The target is a DUF2188 domain-containing protein from Rhodanobacter.

Target sequence: MMVYTVKQNESGLWCIRTMSATLADGLQLGAAIRQARDAARAEHLESGLVTRVEMHGADVIVPLAHYQASQDTWTGATA

Starting antibody Fv, numbered sequentially along each chain: VH: QITLKESGPTLVKPTQTLTLTCTFSGFSHDTPRILFSWIRQPPGKALEWLALILGNQQLDNNPSLKSRLTVTKDTSKNQVVLTMTNMDPVDTATYYCARMYSPPYAGYWGQGTLVTVSS VL: DIQMTQSPSSLSTSVGDRVTITCRASQGVSEVLAWYQQKPGKAPKLLIYEASDPHSGVASRFSGSGSGTDFTFTISSLQPEDVATYFCQQHSYNPFTFGQGTKLEIK

Predicted complex (target, then binder):
Amino acid sequence: MMVYTVKQNESGLWCIRTMSATLADGLQLGAAIRQARDAARAEHLESGLVTRVEMHGADVIVPLAHYQASQDTWTGATA
Amino acid sequence: QITLKESGPTLVKPTQTLTLTCTFSGFSHDTPRILFSWIRQPPGKALEWLALILGNQQLDNNPSLKSRLTVTKDTSKNQVVLTMTNMDPVDTATYYCARMYSPPYAGYWGQGTLVTVSS
Amino acid sequence: DIQMTQSPSSLSTSVGDRVTITCRASQGVSEVLAWYQQKPGKAPKLLIYEASDPHSGVASRFSGSGSGTDFTFTISSLQPEDVATYFCQQHSYNPFTFGQGTKLEIK
């Protein structure tokens, strides 16, 4: 399973990260969410891996997308 | 289901501080993960986005209003609070609170409260 | 700021007609776009999000399409209860601007 994290930096702009890399930074929130969802969906279709998108606040994690078995959902879906 | 209600003064004098409260109900027990926003609409004009809040963290605000507004959340009272300083007649508007459906989209709106700024 | 320009500003047509409203962004907004319906004295109601996805409980006659800078909202067969003002909003770039609206009336 691969997780894409949308997180706000100290300047108030947003980045997209995985466990191993920063994929984009300097984004506005809406653009960051869209790009993270697009990346997660594309990876799922290409590799078959389960992918997720999460937004990280200071003390809270918000699930934004979950891609499994070629069906797209915003939250909570499983194959 | 999900309900939101704005409350506060309907008349404010220029230079005064406006405080509006949004009371929410009908949410799941994951309330700290819910994003809220404030939006306003001057009479007969387009909607204007004001701010976004997650938990008690203010994430974004309209840059033109940044120095004048603060948004906080009190989870013990199920409330989101907007504070806006130095009110002016141009700030006369209906003020809405909204909850995100699928971020960043405002899927659930309160009924709104009209705030008039005049002497 | 990204300007959202709606066309037309007002529209009068007949029950059963197809209605098309367009929204153009001054620069690309990556389908982070929503359509709202607002009736007089009421809060806006989200109809379409992510440019084309219907919100929960929205009638099937409402649809959206487009990408980049050009977006279209369609009512396939106008009903009497659809008399309202319709707005687009982009959420890609702060401030998250709304269009000026399209007032829809029935002849």
């Amino acid at each position: 399973m691969m997780v894409y994290t949308v997180k706000q930096n100290e300047s108030g702009l947003w980045c997209i990260r995985t466990m191993s890399a920063t994929l984009a930074d300097g984004l506005q929130l809406g653009a960051a969410i869209r790009q993270a969802r697009d990346a997660a969906r594309a990876e799922h279709l290409e590799s078959g891996l389960v992918t997720r998108v999460e937004m990280h606040g200071a003390d809270v994690i918000v699930p934004l997308a979950h891609y499994q078995a070629s069906q797209d959902t915003w939250t909570g879906a499983t194959a | 289901q999900i309900t939101l209600k704005e409350s506060g003064p309907t008349l404010v004098k220029p230079t005064q501080t406006l405080t509006l409260t949004c009371t929410f109900s009908g949410f799941s027990h994951d309330t700290p993960r819910i994003l809220f926003s404030w939006i306003r609409q001057p009479p007969g004009k387009a909607l204007e986005w004001l701010a976004l809040i997650l938990g008690n963290q203010q994430l974004d605000n309209n840059p033109s209003l940044k120095s004048r507004l603060t948004v906080t959340k009190d989870t013990s009272k199920n409330q989101v609070v907007l504070t806006m300083t130095n009110m002016d007649p141009v700030d006369t508007a209906t003020y809405y609170c909204a909850r995100m459906y699928s971020p960043p989209y405002a899927g659930y709106w309160g009924q709104g409260t009209l705030v008039t700024v005049s002497s | 700021d990204i300007q959202m320009t709606q066309s037309p500003s007002s529209l009068s047509t007949s029950v059963g007609d197809r209605v098309t409203i367009t929204c153009r962004a001054s620069q690309g907004v990556s389908e982070v776009l929503a359509w709202y319906q607002q009736k007089p004295g009421k809060a806006p109601k989200l109809l379409i999000y992510e440019a084309s996805d219907p919100h929960s409980g929205v009638a099937s006659r409402f649809s959206g399409s487009g990408s980049g800078t050009d977006f279209t909202f369609t009512i396939s067969s106008l009903q009497p209860e659809d008399v309202a003002t319709y707005f687009c909003q982009q959420h890609s770039y702060n401030p998250f601007t709304f269009g000026q609206g399209t007032k829809l009336e029935i002849k």

All structures and binding effects described here are model predictions, and none is an experimental measurement.

## Mutant 1

VH R33G+L35M+S102P is expected to leave affinity about the same. Glycine gives up VH Arg33's packing on target Val60 and its hydrogen bond to the target Ile61 backbone. VH Pro102 loses serine's contact with target Trp74, while VH Met35 rests on target Met55 as leucine does. The binder shifts and VH Pro104 reaches target Ile33, which may offset the losses. The starting sequence remains the working design.

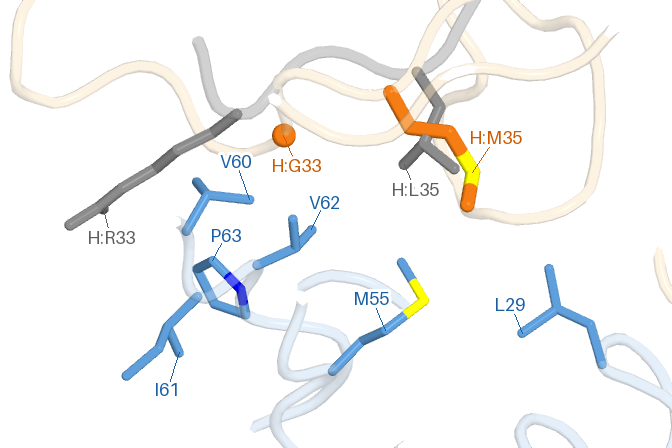
VH R33G+L35M near target Met55, Val60 and Ile61, with old side chains gray, new ones orange and target residues blue. These views use one predicted model apiece and draw its polar contacts as dashes; only those that persist from model to model count as bonds in the text.

## Mutant 2

VH Q57L+D60L with VL E50Y is expected to reduce affinity sharply. The mutant cannot be placed reliably, so only the old contacts offer clues. Leucine cannot reproduce VH Gln57's hydrogen bond to the target Ala58 backbone, and tyrosine cannot make VL Glu50's salt bridge with target Arg34. VH Asp60 has only glancing contacts to lose.

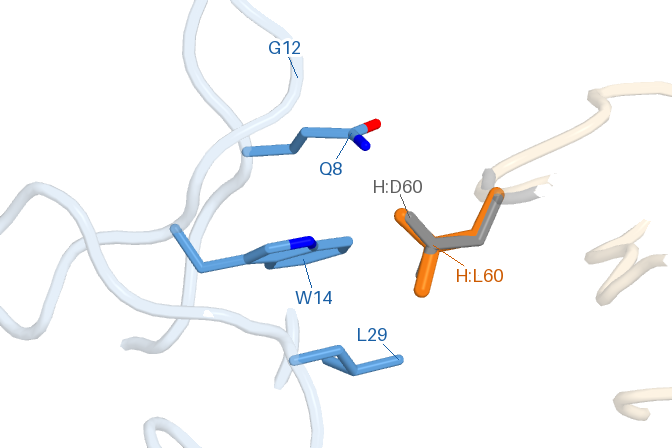
VH D60L, overlaid on the working design's pose, near target Gln8, Trp14 and Leu29.

## Mutant 3

VL Y93L makes little difference to predicted affinity. Leucine settles against target Gln28, which tyrosine only grazes, but covering this polar loop residue seems to bring little reward. The mutation is not kept.

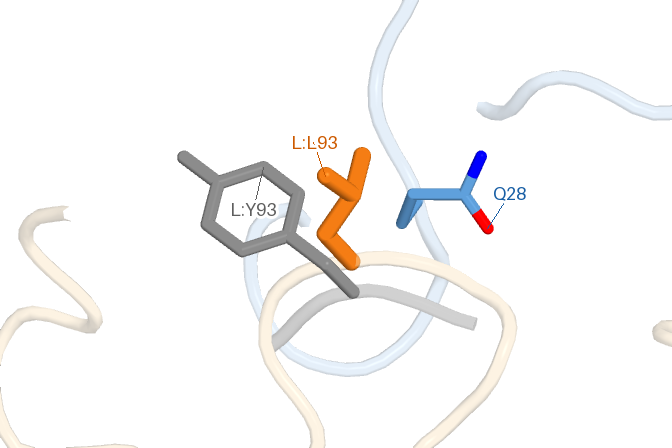
VL Y93L beside target Gln28.

## Mutant 4

VH P103Y is expected to reduce affinity. In CDR-H3, VH Pro103 lies against target Leu64 and hydrogen-bonds through its backbone to target Arg34's helix neighbor Arg37. Tyrosine may be too bulky for this spot, though there is no dependable pose to check that against.

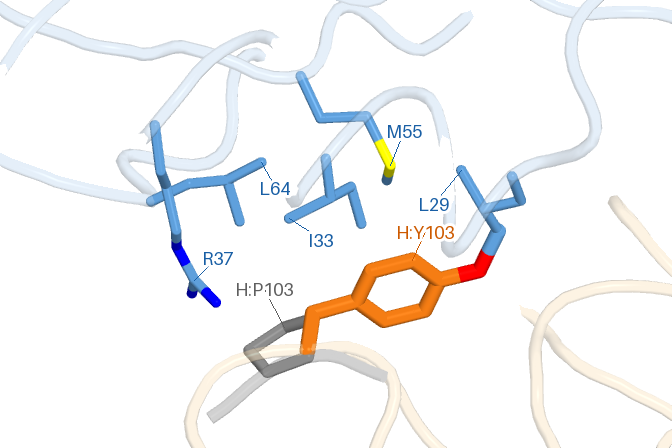
VH P103Y among target Ile33, Arg37, Met55 and Leu64.

## Mutant 5

VH P103L with VL S92L is expected to enhance affinity, and the pair enters the working design. VH Leu103 loses the bond to target Arg37 but keeps target Leu64 and adds Ile33, both natural partners for a nonpolar side chain. Where VL Ser92 only skims the surface, leucine lies against target Ala31 and Arg34 and forms a backbone-to-backbone hydrogen bond with that alanine. Both mutations add packing on the target helix, so either could contribute.

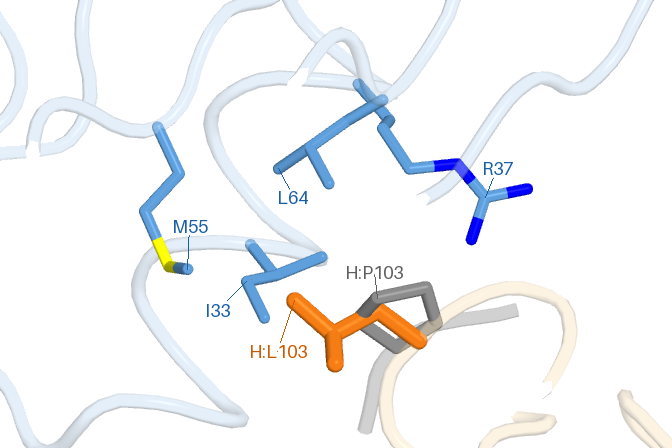
VH P103L among target Ile33, Arg37, Met55 and Leu64.

## Mutant 6

Combining VH R33K with VL Y93P+N94Q is expected to reduce affinity greatly, and no reliable pose emerges. In the working design, VL Tyr93 brushes target Gln28 and Ala31, and the VL Asn94 backbone bonds to that glutamine. Proline could distort this stretch of CDR-L3. Lysine might also alter VH Arg33's contacts with target Val60 and Ile61, although mutant 1 tolerates losing them.

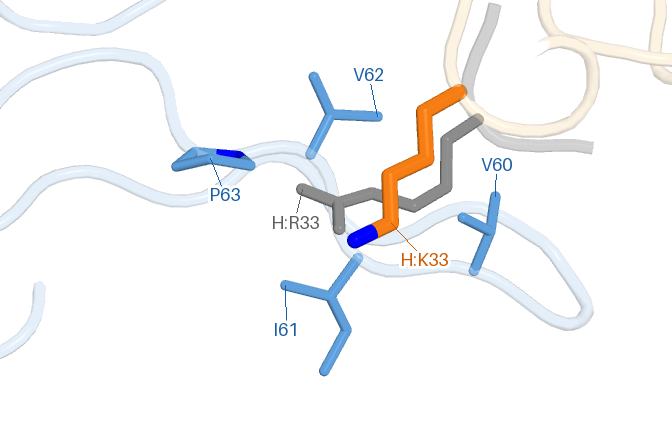
VH R33K beside target Val60, Ile61, Val62 and Pro63.

## Mutant 7

VH P32F+Y101S with VL E50W is expected to reduce affinity. Neither VH position engages the target much, before or after. VL Trp50 trades glutamate's salt bridge with target Arg34 for packing on target Ile33 and Arg34, and VL Leu92 loses its bond to target Ala31. The added packing, including VH Leu54 on target Met55, may not repay those polar losses.

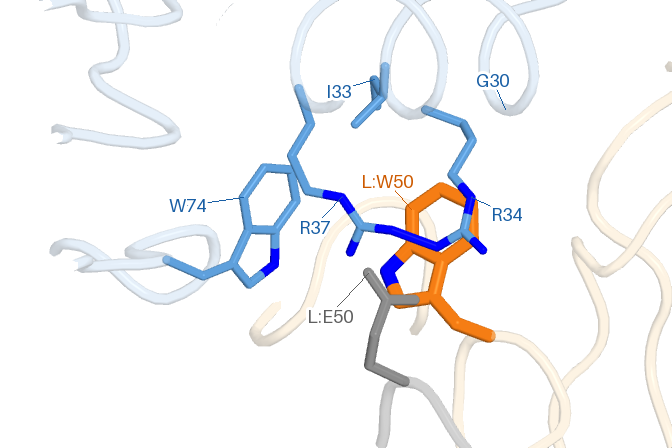
VL E50W near target Ile33, Arg34 and Arg37.

## Mutant 8

VH L103P+P104L with VL V32D is expected to enhance affinity greatly, and all three mutations carry forward. The restored VH Pro103 nestles against target Ile33, Met55 and Leu64. VH Leu104 also reaches target Ile33, from a position where proline has no steady contact in the previous working design.

Meanwhile, VL Asp32 replaces valine's packing on target Arg34 with a salt bridge, giving that arginine a second acidic partner alongside VL Glu50. Hydrophobic coverage and charge pairing are both plausible causes, and this mutant cannot separate them.

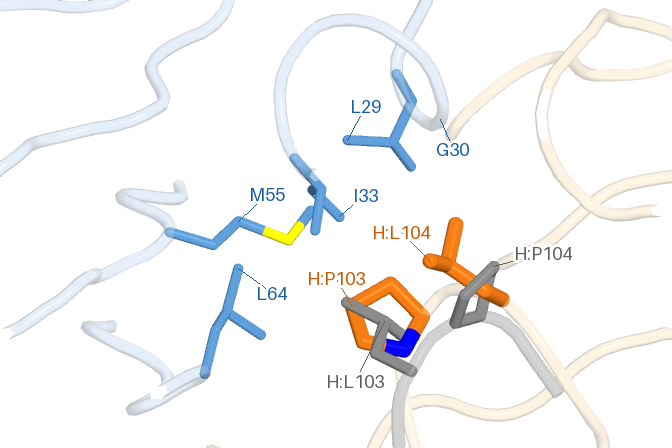
VH L103P+P104L near target Leu29, Ile33, Met55 and Leu64.

## Mutant 9

VH L54F with VL S30Q+D32Y is expected to reduce affinity severely. The binding geometry becomes uncertain, but tyrosine necessarily forfeits VL Asp32's salt bridge to target Arg34. Phenylalanine may also crowd target Val60 and Val62, where VH Leu54 fits. The original VL Ser30 only grazes target Arg34.

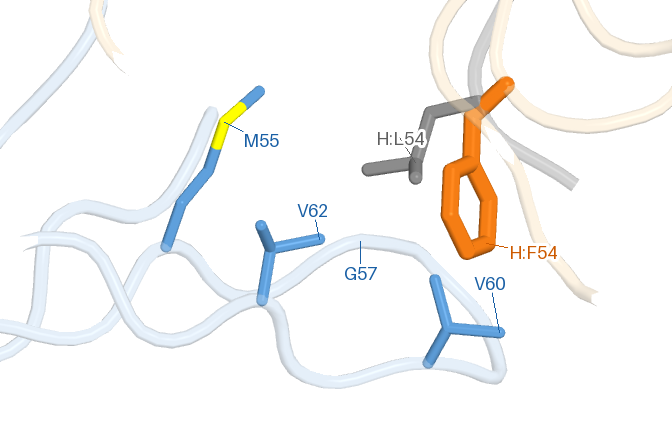
VH L54F, overlaid on the working design's pose, near target Met55, Val60 and Val62.

## Mutant 10

With VH P32R+R33E and VL H55F, predicted affinity holds steady, and so does the working design. VH Glu33 leans on target Val60 as arginine does, suggesting that this contact needs no positive charge. VH Arg32 stays peripheral, and VL position 55 makes no lasting contact. New hydrogen bonds from VH His29 and Arg99 to the target's C-terminal backbone bring no net benefit.

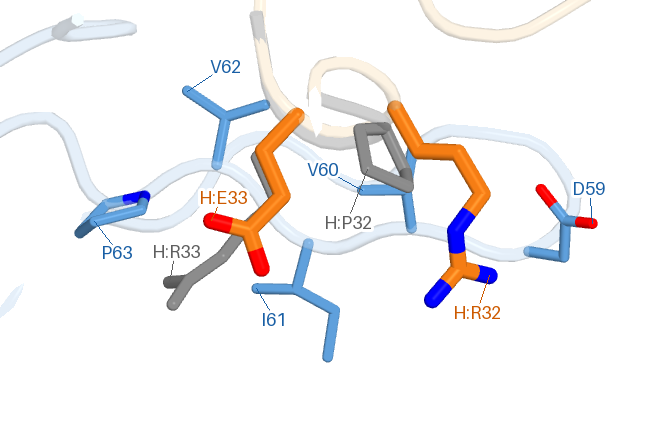
VH P32R+R33E beside target Asp59, Val60 and Ile61.

## Mutant 11

VH P32I+R33Y+L59N is expected to have little effect on affinity and is set aside. VH Ile32 sits more firmly on target Val60 than proline does, and VH Tyr33 covers target Val60 and Ile61. VH Asn59 exchanges packing on target Trp14 for a backbone hydrogen bond to target Gln8. Nearby, VH Asn56 gains a hydrogen bond while VH Gln57 loses its own, so gains and losses may cancel.

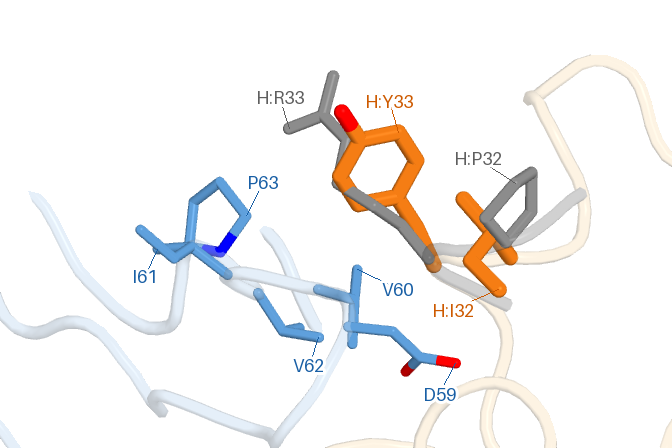
VH P32I+R33Y beside target Val60, Ile61 and Val62.

## Mutant 12

VL H91V is expected to enhance affinity and joins the working design. Histidine and valine both merely brush target Gly30, so direct contacts do not explain the gain. The VH Ser102 backbone does acquire a hydrogen bond to target Arg37, hinting that the smaller side chain lets CDR-H3 settle differently.

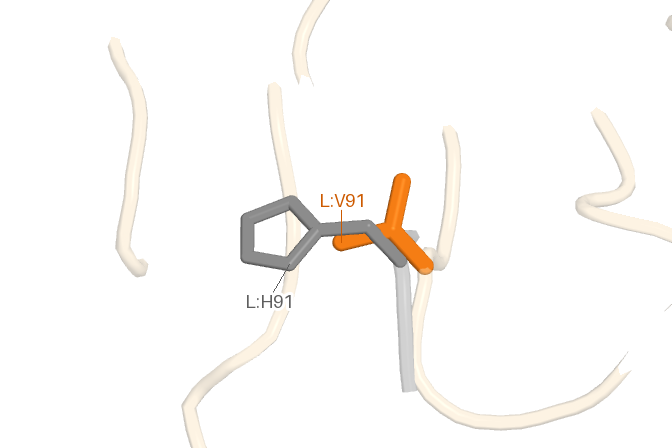
VL H91V, with no target residue close enough to be drawn.

## Mutant 13

VH P32R alone leaves predicted affinity essentially unchanged and is not adopted. Like proline, arginine makes only a glancing contact with target Val60, as fits a tolerant position on the rim.

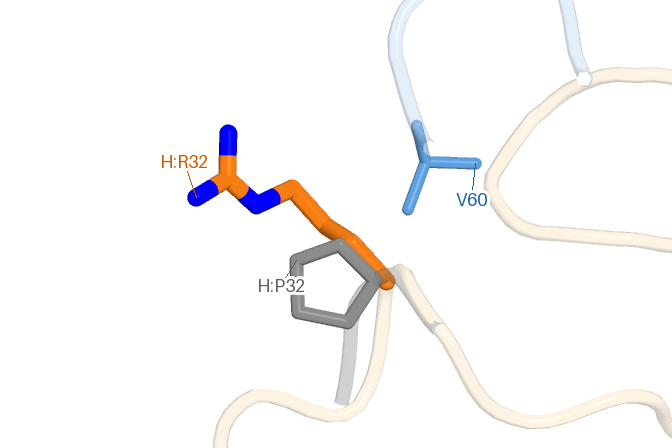
VH P32R beside target Val60.

## Mutant 14

VH L35F+S102N is expected to keep affinity level. VH Phe35 retains leucine's contact with target Met55 and adds target Val62. VH Asn102 keeps the backbone bond to target Arg37 and adds one from its side chain. The cost of stripping water from polar groups may absorb the benefit, and neither mutation is kept.

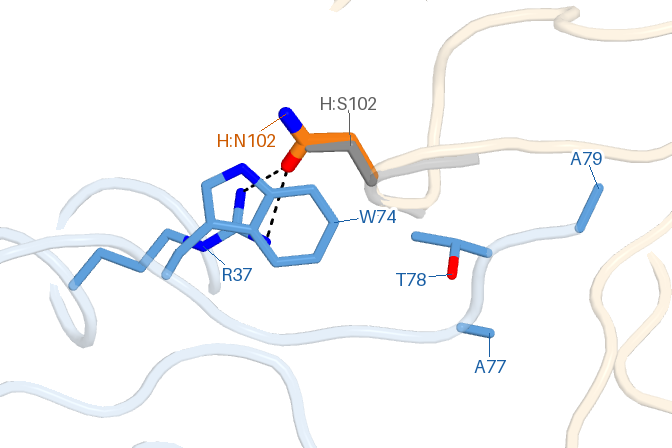
VH S102N near target Arg37, Trp74 and Ala77.

## Mutant 15

VH L35G+M100I with VL P54L is expected to reduce affinity. Glycine removes VH Leu35's packing on target Met55, while the other two positions have little or no target contact either way. VH Ser102 also loses its bond to target Arg37, and VH Pro103 its packing on target Leu64. Since methionine and phenylalanine are tolerated at VH position 35, a cavity there is a reasonable suspect.

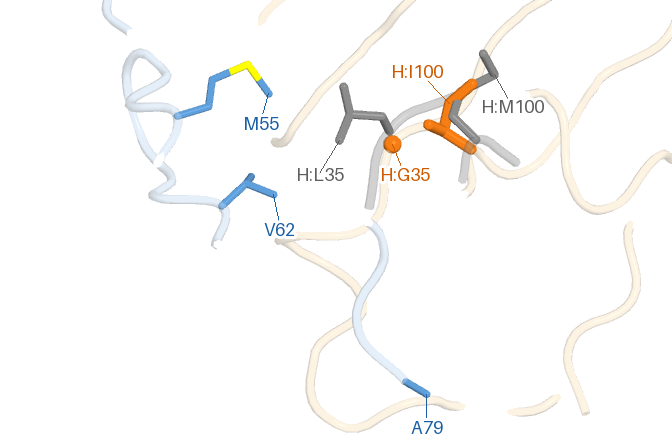
VH L35G+M100I near target Met55, Val62 and Ala79.

## Mutant 16

The pair VH S102K+L104N is expected to reduce affinity. VH Lys102 swaps serine's bond to target Arg37 for packing and a hydrogen bond with target Trp74. VH Asn104 only skims target Leu29 and Ile33, which leucine covers. A polar amide probably suits this greasy patch poorly, though either mutation could be responsible.

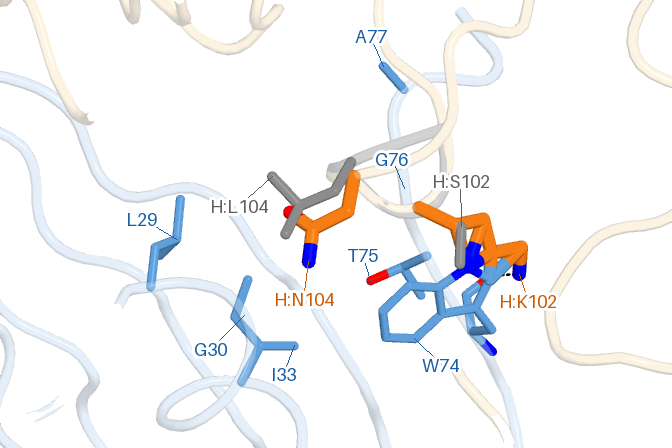
VH S102K+L104N near target Leu29, Ile33 and Trp74.

## Mutant 17

For VH D60Y, affinity is expected to stay much the same. Tyrosine turns aspartate's faint contacts into packing on target Trp14 and Leu29, plus a hydrogen bond to the latter's backbone. VH Arg33 loses its bond to target Ile61, perhaps balancing the gain. Aspartate stays.

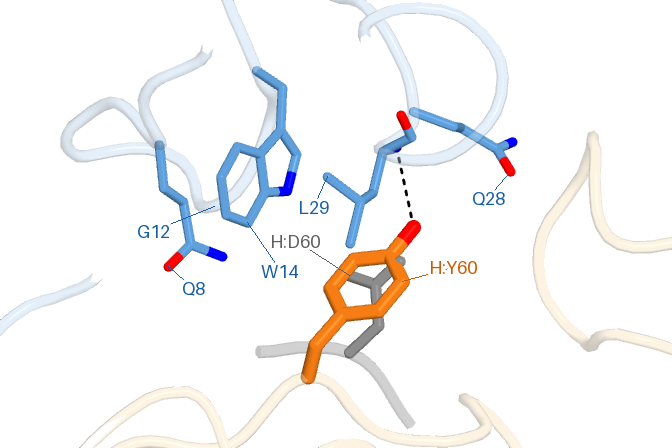
VH D60Y near target Trp14, Gln28 and Leu29.

## Mutant 18

VH R33G+M100I is predicted to be roughly neutral for affinity and is not carried forward. Glycine loses VH Arg33's hold on target Val60 and Ile61, and VH Ile100, like methionine, has no steady contact. The CDR-H3 contacts lost in mutant 15 disappear here too, so that earlier drop more likely reflects VH L35G or VL P54L.

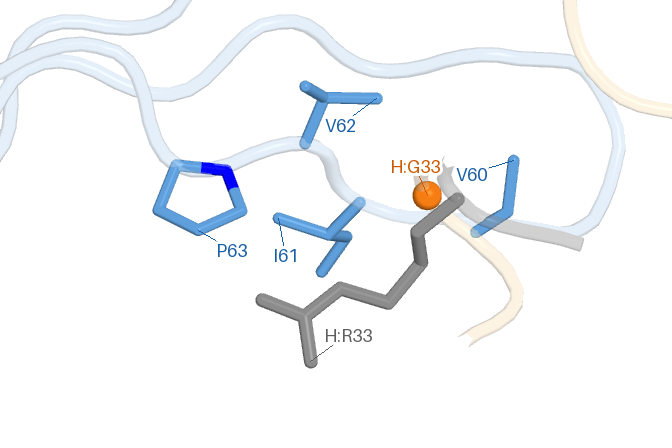
VH R33G beside target Val60, Ile61 and Val62.

## What the target wants

The best design is mutant 12, which differs from the start by VH P104L and VL V32D+H91V+S92L. Together these mutations are expected to enhance affinity greatly, and the interface is predicted with confidence.

Final sequence: VH: QITLKESGPTLVKPTQTLTLTCTFSGFSHDTPRILFSWIRQPPGKALEWLALILGNQQLDNNPSLKSRLTVTKDTSKNQVVLTMTNMDPVDTATYYCARMYSPLYAGYWGQGTLVTVSS VL: DIQMTQSPSSLSTSVGDRVTITCRASQGVSEDLAWYQQKPGKAPKLLIYEASDPHSGVASRFSGSGSGTDFTFTISSLQPEDVATYFCQQVLYNPFTFGQGTKLEIK

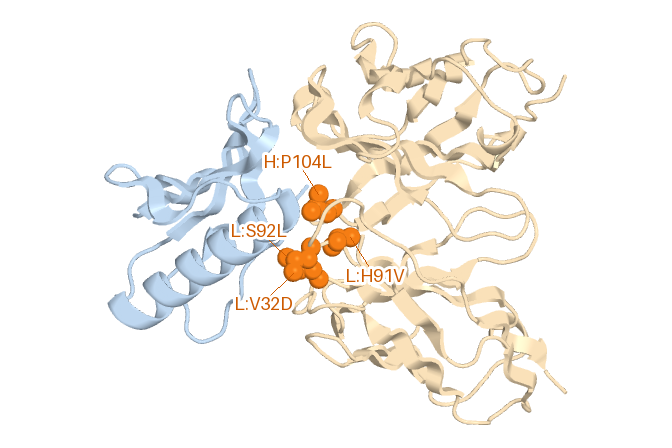
The final complex, with the target pale blue, the binder pale orange and side chains that differ from the start as orange spheres.

The predictions favor a binder that matches both the charged and the hydrophobic parts of the target helix. Acidic VL Asp32 and Glu50 pair with target Arg34, while nonpolar VH Pro103 and Leu104 cover target Leu29, Ile33 and nearby Leu64. VL Leu92 packs against target Ala31, and the backbones of VL Leu92, VL Asn94 and VH Ser102 supply hydrogen bonds. Valine is preferred to histidine at VL position 91, the only gain traced to a single mutation.

Along the target's strands, the favored design keeps hydrophobic side chains: VH Leu35 on target Met55, VH Leu54 on target Val60 and Val62, and the more replaceable VH Leu59 on target Trp14. VH positions 32, 33 and 60 appear permissive, and extra contacts there bring no predicted gain.

The predictions argue against tyrosine at VH position 103. Less certainly, since the evidence comes from combined mutations, they disfavor aromatics in place of either VL acid or VH Leu54, glycine at VH position 35, a polar residue at VH position 104 and proline at VL position 93.